# An antibody Fv against a LytTR family regulator

The target is a LytTR family transcriptional regulator from Lacihabitans, possibly a single domain of it.

Target sequence: MALKNLHIIRNIELDPEDILMFESDVNYSLIWLQNGRKLTVAKTLKQISEIVKDAPFVRVNRQVMLNAFHVKCLGDNTNKQTVELNNGVKITFSRRRAADAQNYIQKYLIN

Starting Fv, numbered sequentially along each chain: VH: DVQLQESGPGLVKPSQSLSLTCSVTGYSVTKYVRDSWIRQFPGNKLEWMGYIRLSGSTNFNPSLKSRFSITRDTSKNQFFLKLNSVTTEDTATYYCTRTDFTPRYRTFWGQGTSVTVSS VL: DIQLTQTTSSLSASLGDRVTISCRASQDILFFLNWYQQKPDGTVKLLIYYADFLQSGVPSRFTASGSGRDYSLAISNLEQEDIATYFCQQKLSLPITFGGGTKLEIK

In silico complex, binder last:
């Protein structure tokens, strides 16, 4: 995986390592930083996905594209359709994306 | 209990190349680390020289142009600085750092090594 | 390049005091600012990341705040071990840059 800085905000190169996930918010997207702080950008997840296509982001449902490097674990004893991030946030996979997204994320989990 | 230690010559003549080693101990390599060189000039000014990601992707300060490179030996948990064509303006204390982004943001610094460029 | 200015280069205070160290960026850096402590022996530690998050193992008397272009580090109840030079660092845009440092002395 060849990581490079991301040009999501005009004239600014974001470090992919700092980004936990992207979340759709109507006409905007939220950039969740590793510490839970959020930045708002006037781009859709589709637009962002083109910018970040070479970094380890994966769409997990209609609203969320997460950074596989910040995943703590897949599922739990009560819900195997979830992913937990290192900050404790839990996201539910869409049914259609679950298998592919889980396989993608599995490549980045640390044993 | 992560420790970084710089090593290399303390004195280099102008026009020669400076080579330094950073040795990292007490730490398992993770997939999401970034190794950097930072130098501090006389008079206290800090300058970021560049970093290398575990993937091998690099970014360098444009002020160093093509004089500077970073390489890594992951089997020995070491990374290296090479600075070509040094002048007295390269006299500084050189620090290596490692930044780990998972599970939490953490940055570890070496103790620094003094390098003088002099005839 | 993003310039960081620490207008106070040297600061003297007494044990038990509260001090504030300022850092102003040449543009909005969107909370991508770290604070470092450099002890007199040259050892450097990360104190604060992402503008106001305290690094593990750092005493709670260290706090930080800011947004946009203006950021600050506050140290309350000063102790002898706080004798150091404090640097801000932005990581929003390459090249990564540092402030000029603020040297804290305790009298």
């Amino acid at each position: 995986m060849a990581l490079k800085n991301l040009h999501i905000i005009r004239n600014i190169e974001l470090d992919p390592e700092d980004i936990l996930m992207f979340e759709s918010d109507v006409n905007y997207s939220l950039i969740w930083l590793q510490n839970g702080r959020k930045l708002t950008v006037a781009k859709t997840l589709k637009q962002i996905s083109e910018i970040v296509k070479d970094a380890p982001f994966v769409r997990v449902n209609r609203q969320v594209m997460l950074n596989a490097f910040h995943v703590k674990c897949l599922g739990d004893n009560t819900n195997k359709q979830t992913v937990e991030l290192n900050n404790g946030v839990k996201i539910t996979f869409s049914r259609r994306r679950a298998a592919d997204a889980q396989n993608y994320i599995q490549k980045y989990l640390i044993n | 209990d992560v420790q970084l230690q710089e090593s290399g010559p303390g004195l280099v003549k102008p026009s020669q190349s400076l080579s330094l080693t950073c040795s990292v101990t007490g730490y398992s390599v993770t997939k999401y680390v970034r190794d950097s060189w930072i130098r501090q000039f006389p008079g206290n000014k800090l300058e970021w020289m560049g970093y290398i990601r575990l993937s091998g992707s690099t970014n360098f300060n444009p002020s160093l142009k093509s004089r500077f490179s970073i390489t890594r030996d992951t089997s020995k948990n070491q990374f290296f600085l090479k600075l070509n064509s040094v002048t007295t303006e390269d006299t500084a204390t050189y620090y290596c750092t490692r930044t780990d982004f998972t599970p939490r943001y953490r940055t570890f610094w070496g103790q620094g090594t003094s390098v003088t460029v002099s005839s | 390049d993003i310039q960081l200015t620490q207008t106070t280069s040297s600061l003297s205070a007494s044990l038990g005091d509260r001090v504030t160290i300022s850092c102003r960026a040449s543009q909005d850096i969107l909370f991508f600012l770290n604070w470092y402590q450099q002890k007199p022996d040259g050892t450097v530690k990360l104190l604060i990341y992402y503008a106001d998050f305290l690094q593990s193992g750092v005493p709670s008397r260290f706090t930080a705040s800011g947004s946009g272009r203006d950021y600050s580090l506050a140290i309350s109840n000063l102790e002898q071990e706080d004798i150091a030079t404090y640097f801000c660092q932005q990581k929003l845009s390459l090249p990564i840059t540092f402030g000029g440092g603020t040297k804290l002395e305790i009298k």

All structures and outcomes here were computed, not measured, with each mutation judged by how a prediction model scored the interface.

## Round 1

Heavy-chain F101I and T102I, together with light-chain L30F, scored below the starting design, which remained the baseline. In CDR-H3, F101 had rested against target E17 and made a backbone hydrogen bond to Q34, while T102 lay against H70. Light-chain L30 had touched target L39. The mutant could not be placed reliably, so the cause was unclear.

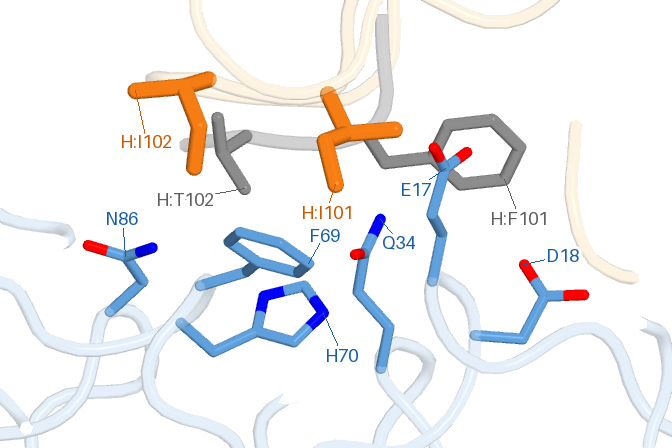
Heavy-chain F101I and T102I near target E17, Q34 and H70, with old side chains gray, new ones orange and target residues blue. Each close-up shows one of several predicted models, with close polar atoms joined by dashes; the discussion ignores those that don't recur across predictions.

## Round 2

Heavy-chain T30I and Y51W with light-chain Y49H were strongly disfavored by the calculation. Heavy-chain Y51, in CDR-H2, had hydrogen-bonded to target N5, whereas T30 only grazed I110 and light-chain framework Y49 had no consistent contact. Losing the Y51 hydroxyl may have mattered, but the uncertain model could not show this.

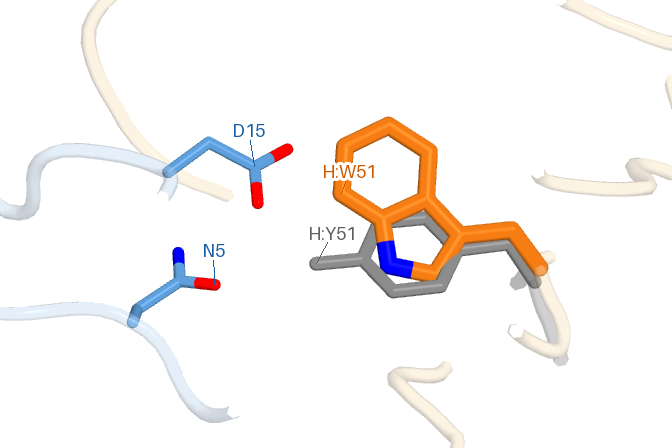
Heavy-chain Y51W beside target N5 and D15.

## Round 3

Heavy-chain F101G alone was far inferior by the score. Glycine removed the ring that had covered target E17, and no dependable binding mode emerged. The lost surface and a more flexible CDR-H3 were both plausible causes.

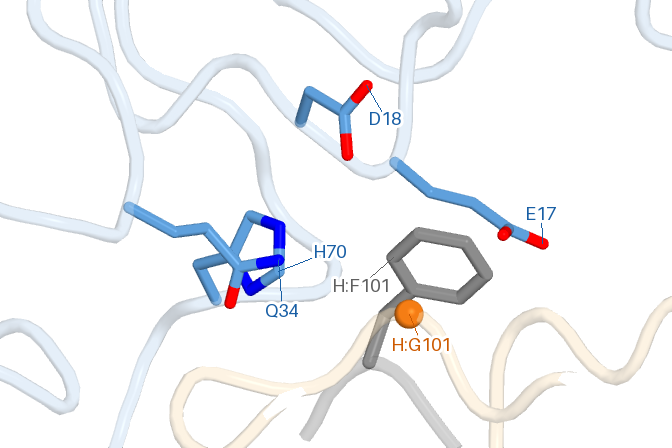
Heavy-chain F101G with target E17, D18, Q34 and H70.

## Round 4

Predicted binding was much weaker with light-chain K91V. This CDR-L3 lysine had formed salt bridges with target D15 and D18, which a short, uncharged valine cannot do. Although the mutant's placement was uncertain, the result suggested that this acidic patch needed a positive partner.

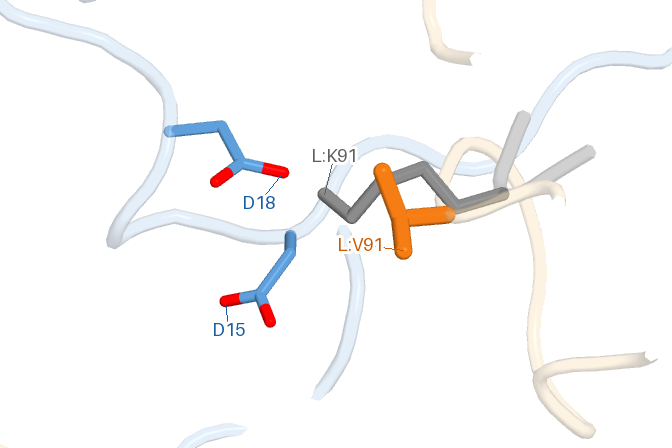
Light-chain K91V next to target D15 and D18.

## Round 5

Light-chain F53S scored above the baseline and was carried forward. In CDR-L2, the phenylalanine had leaned on target N35, and the serine hydrogen-bonded to it instead. Light-chain F31 also gained contact with target L39. A small hydroxyl probably suited the polar amide of N35 better than a hydrophobic ring did.

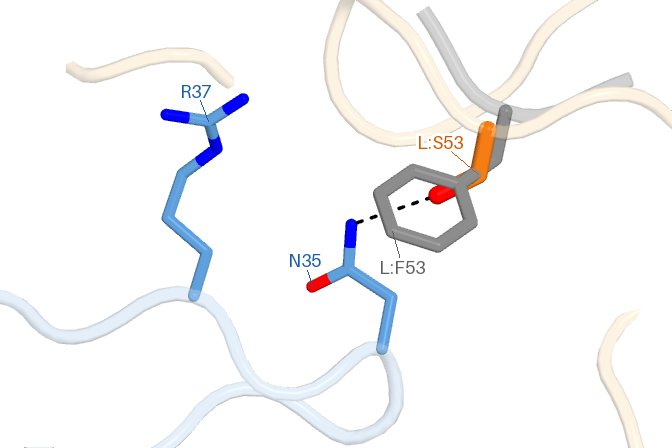
Light-chain F53S near target N35 and R37.

## Round 6

The predicted effect of heavy-chain Y32V and R104V with light-chain S93N was negative. Heavy-chain Y32, in CDR-H1, had spanned target L3, E17, F69 and H70, but valine held none of these contacts, and R104V gave up a faint one with Q34. Heavy-chain F101 gained contact with target Q34 and H70, while T102 lost H70 and P103 lost N86.

Light-chain N93 hydrogen-bonded to the backbone of target N11 and E13, where serine had made no lasting contact. Any benefit from these bonds was apparently outweighed.

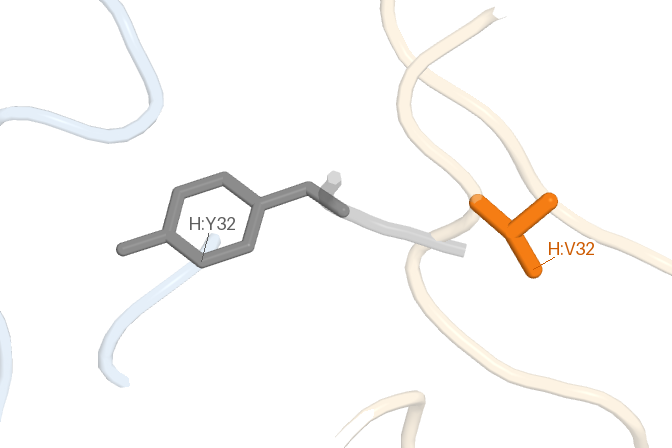
Heavy-chain Y32V, with the old binder laid onto the new pose and no target residue close enough to draw.

## Round 7

Heavy-chain Y32V by itself also scored below the baseline. This time valine kept target E17 and F69 but lost L3 and H70. In this background, the smaller side chain seemed unable to cover the surface that tyrosine had reached.

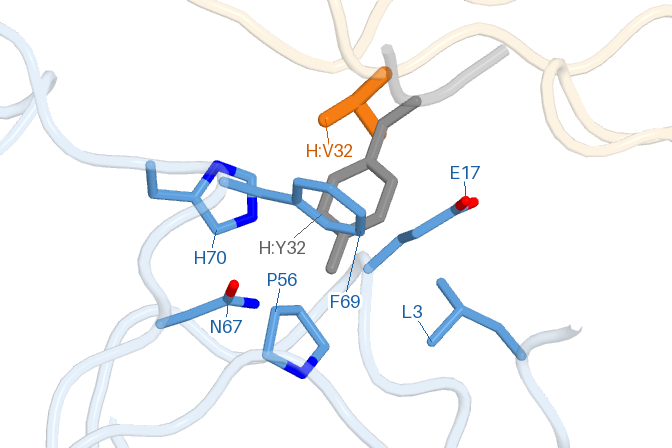
Heavy-chain Y32V among target L3, E17, F69 and H70.

## Round 8

Light-chain L30K, F32M and L92K together made predicted binding much weaker. Light-chain L30 had touched target I12 and L39, F32 had sat against L14, D18, L33 and L39, and L92 had met I12. Bringing charges to this largely hydrophobic patch while removing a ring was a likely problem, though no trustworthy structure was obtained and the mutations were not separated.

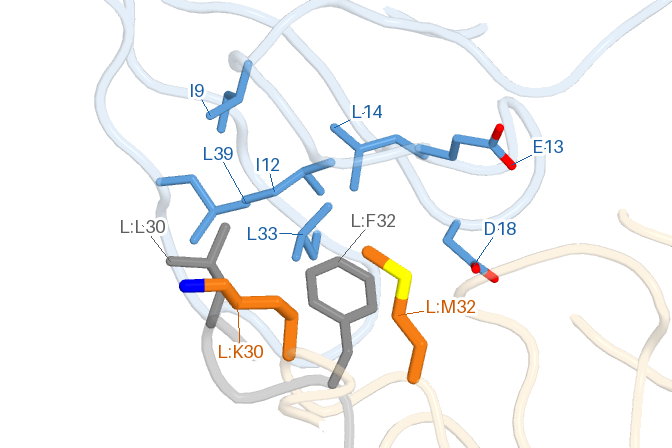
Light-chain F32M and L30K with target I12, L14, L33 and L39.

## Round 9

Heavy-chain P103T was inferior to the baseline by the score. The CDR-H3 proline had nestled against target N86, which threonine only brushed. Neighboring heavy-chain T102 gained a backbone hydrogen bond to target N86 and contact with I110 but lost H70, and heavy-chain Y32 lost E17. Proline may have held the loop in a better-fitting shape.

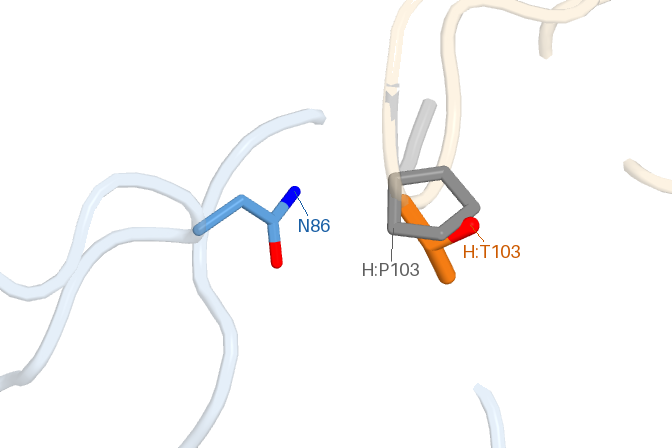
Heavy-chain P103T beside target N86.

## Round 10

The calculation disfavored heavy-chain Y32F and P103V combined with light-chain D52N. Heavy-chain F32 preserved the tyrosine's contacts. Valine at 103, like threonine, drew back from target N86, and heavy-chain T102 again traded H70 for a backbone bond to N86. Light-chain N52, in CDR-L2, reduced a salt bridge with target R37 to a hydrogen bond. Either the proline or the charge could have been missed, despite a new bond from heavy-chain Y51 to target D15.

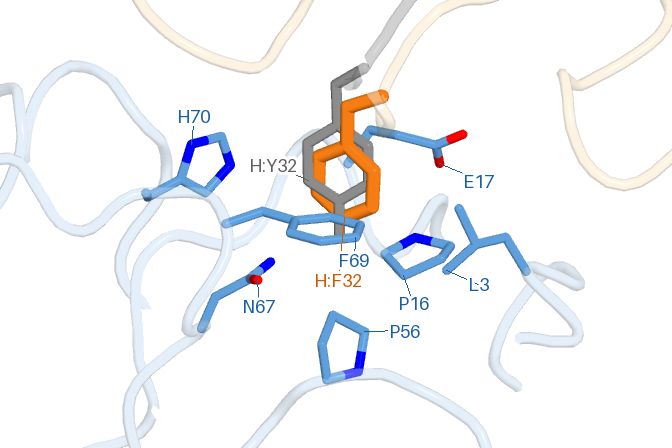
Heavy-chain Y32F with target L3, E17, F69 and H70.

## Round 11

Heavy-chain F101Y scored level with the baseline and was not kept. Tyrosine lay against target E17 just as phenylalanine had. The ring appeared to do the work, with the hydroxyl adding no evident benefit.

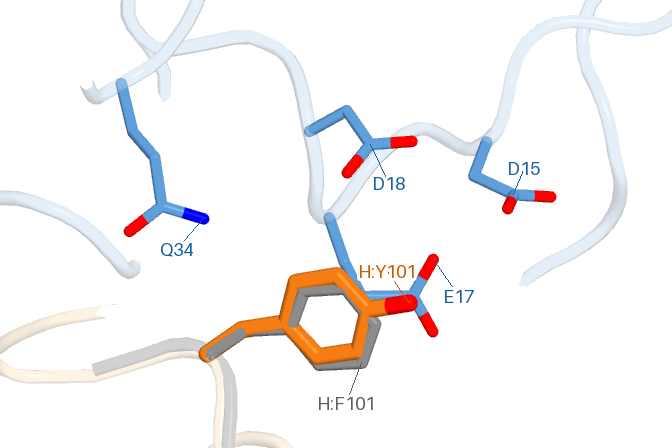
Heavy-chain F101Y near target D15, E17, D18 and Q34.

## Round 12

Heavy-chain S55V and F101H with light-chain D52Q scored far below the baseline. Heavy-chain H101 kept contact with target E17 and added hydrogen bonds to its backbone and to Q34. Heavy-chain V55, like the serine, only skimmed the target's N-terminus. Light-chain Q52 hydrogen-bonded to target R37 in place of the salt bridge, and heavy-chain P103 lost N86. These contacts did not fully explain so large a drop, but extra hydrogen bonds were evidently no guarantee of improvement.

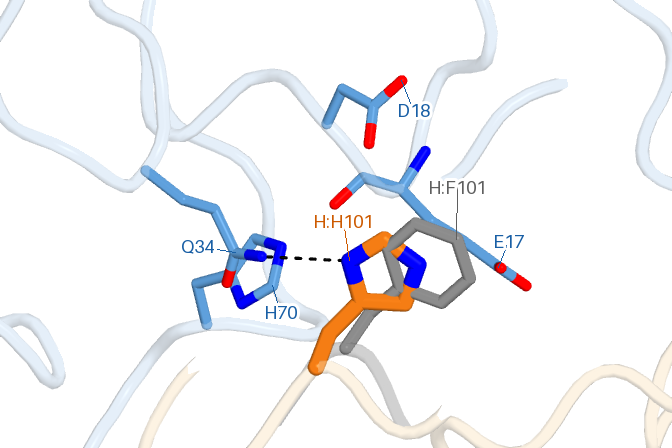
Heavy-chain F101H with target E17, D18, Q34 and H70.

## Round 13

Heavy-chain R34F with light-chain S93N and L94N was superior by the score and became the baseline. In CDR-H1, salt bridges from R34 to target D15 and E17 gave way to a ring resting against both. Light-chain N93 again bonded to the backbone of target N11 and E13, while L94N dropped a marginal contact with N5.

Target D15 gained a hydrogen bond from heavy-chain Y51 and a salt bridge from light-chain K91, and heavy-chain Y32 lost E17. Other partners may thus have made the arginine's charge dispensable, although no single mutation could be credited.

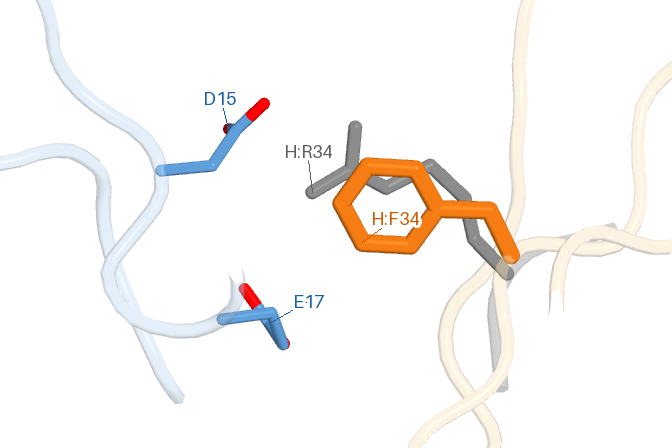
Heavy-chain R34F beside target D15 and E17.

## Round 14

Heavy-chain K31R left predicted binding essentially unchanged and was not adopted. The CDR-H1 lysine had hydrogen-bonded to the backbone of target I110, whereas arginine made only glancing contact with K107 and Y108. The lost bond apparently counted for little.

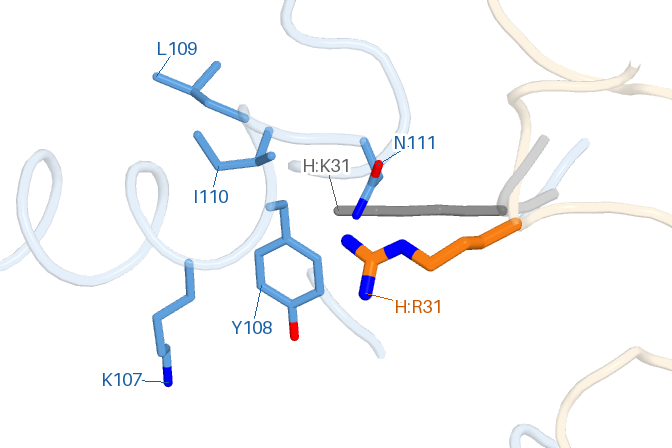
Heavy-chain K31R near target K107, Y108 and I110.

## Round 15

The predicted effect of heavy-chain S55D was neutral, so the baseline stood. In CDR-H2, serine had brushed target M1 and L3, and aspartate hydrogen-bonded to the L3 backbone. Heavy-chain N59 also gained a bond to target N5. Bonds near a potentially mobile terminus may offer little over those made with water.

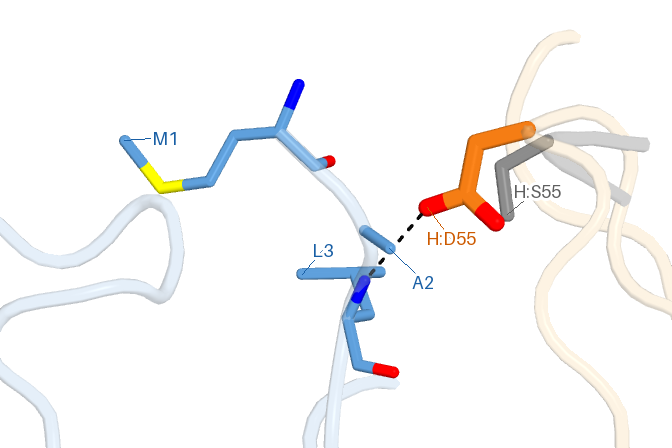
Heavy-chain S55D with target M1, A2 and L3.

## Round 16

Heavy-chain K31R and Y32V with light-chain I96R were favored by the calculation and were kept. Heavy-chain R31 exchanged the lysine's bond to target I110 for contact with Y108 and a hydrogen bond to its backbone. Heavy-chain V32 touched target E17 and F69, whereas tyrosine in this baseline had retained only F69, so there was perhaps less to lose than in round 7.

Light-chain I96, in CDR-L3, had made no stable contact, but arginine formed a salt bridge with target D15. Light-chain K91 released D15 and stayed paired with D18, while heavy-chain Y51 and N59 gained bonds to target N5. Giving each aspartate its own light-chain partner was a plausible source of the gain, but I96R was never tested alone.

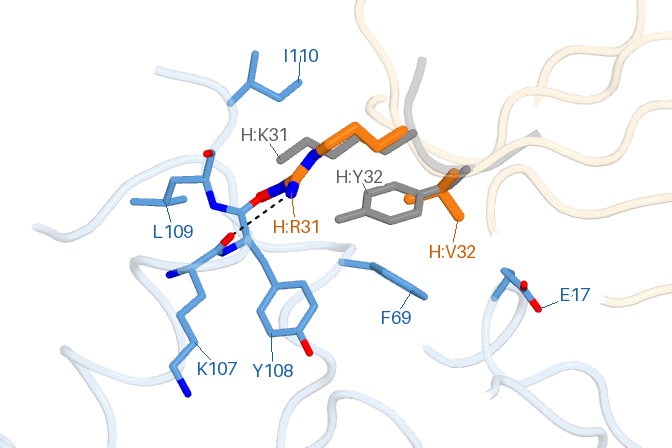
Heavy-chain K31R and Y32V with target E17, F69, Y108 and I110.

## The best design

The round 16 design was best overall, scoring far above the start with a confidently predicted interface. It carried heavy-chain K31R, Y32V and R34F and light-chain F53S, S93N, L94N and I96R.

Final sequence: VH: DVQLQESGPGLVKPSQSLSLTCSVTGYSVTRVVFDSWIRQFPGNKLEWMGYIRLSGSTNFNPSLKSRFSITRDTSKNQFFLKLNSVTTEDTATYYCTRTDFTPRYRTFWGQGTSVTVSS VL: DIQLTQTTSSLSASLGDRVTISCRASQDILFFLNWYQQKPDGTVKLLIYYADSLQSGVPSRFTASGSGRDYSLAISNLEQEDIATYFCQQKLNNPRTFGGGTKLEIK

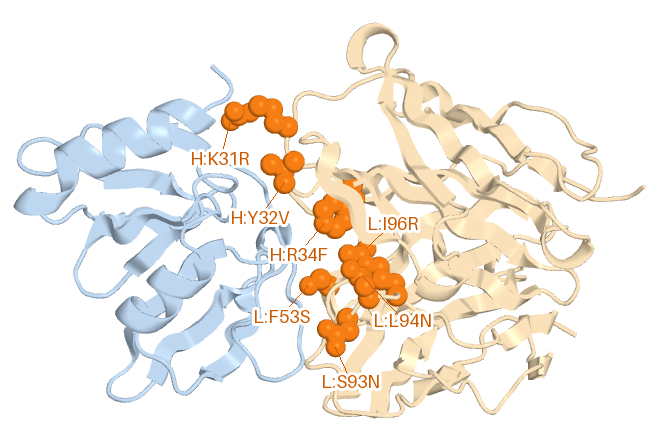
The final complex, with the target pale blue, the binder pale orange and side chains that differ from the start as orange spheres.

## What the predictions favor

The modelled interface centered on target D15, E17 and D18. The best design met these acids with positive side chains at light-chain 91 and 96 and at heavy-chain R53, which was never varied. Rings at heavy-chain 34 and 101 lay alongside, with phenylalanine or tyrosine serving equally at 101.

Beside this patch, target I12, L14, L33 and L39 were covered by hydrophobic residues at light-chain 30 to 32 and 92. Polar sites had matching partners: light-chain S53 for target N35, D52 for R37 and N93 for the N11 and E13 backbone, and heavy-chain Y51 for N5 and D15. Of these, only S53 was supported by a single mutation.

The clearest changes to avoid were valine at light-chain 91, glycine at heavy-chain 101 and threonine in place of heavy-chain P103. Combinations that put lysines on the hydrophobic patch or neutralized light-chain D52 were also disfavored. Valine at heavy-chain 32 scored worse alone yet featured in the best design, so that position should be judged together with its neighbors.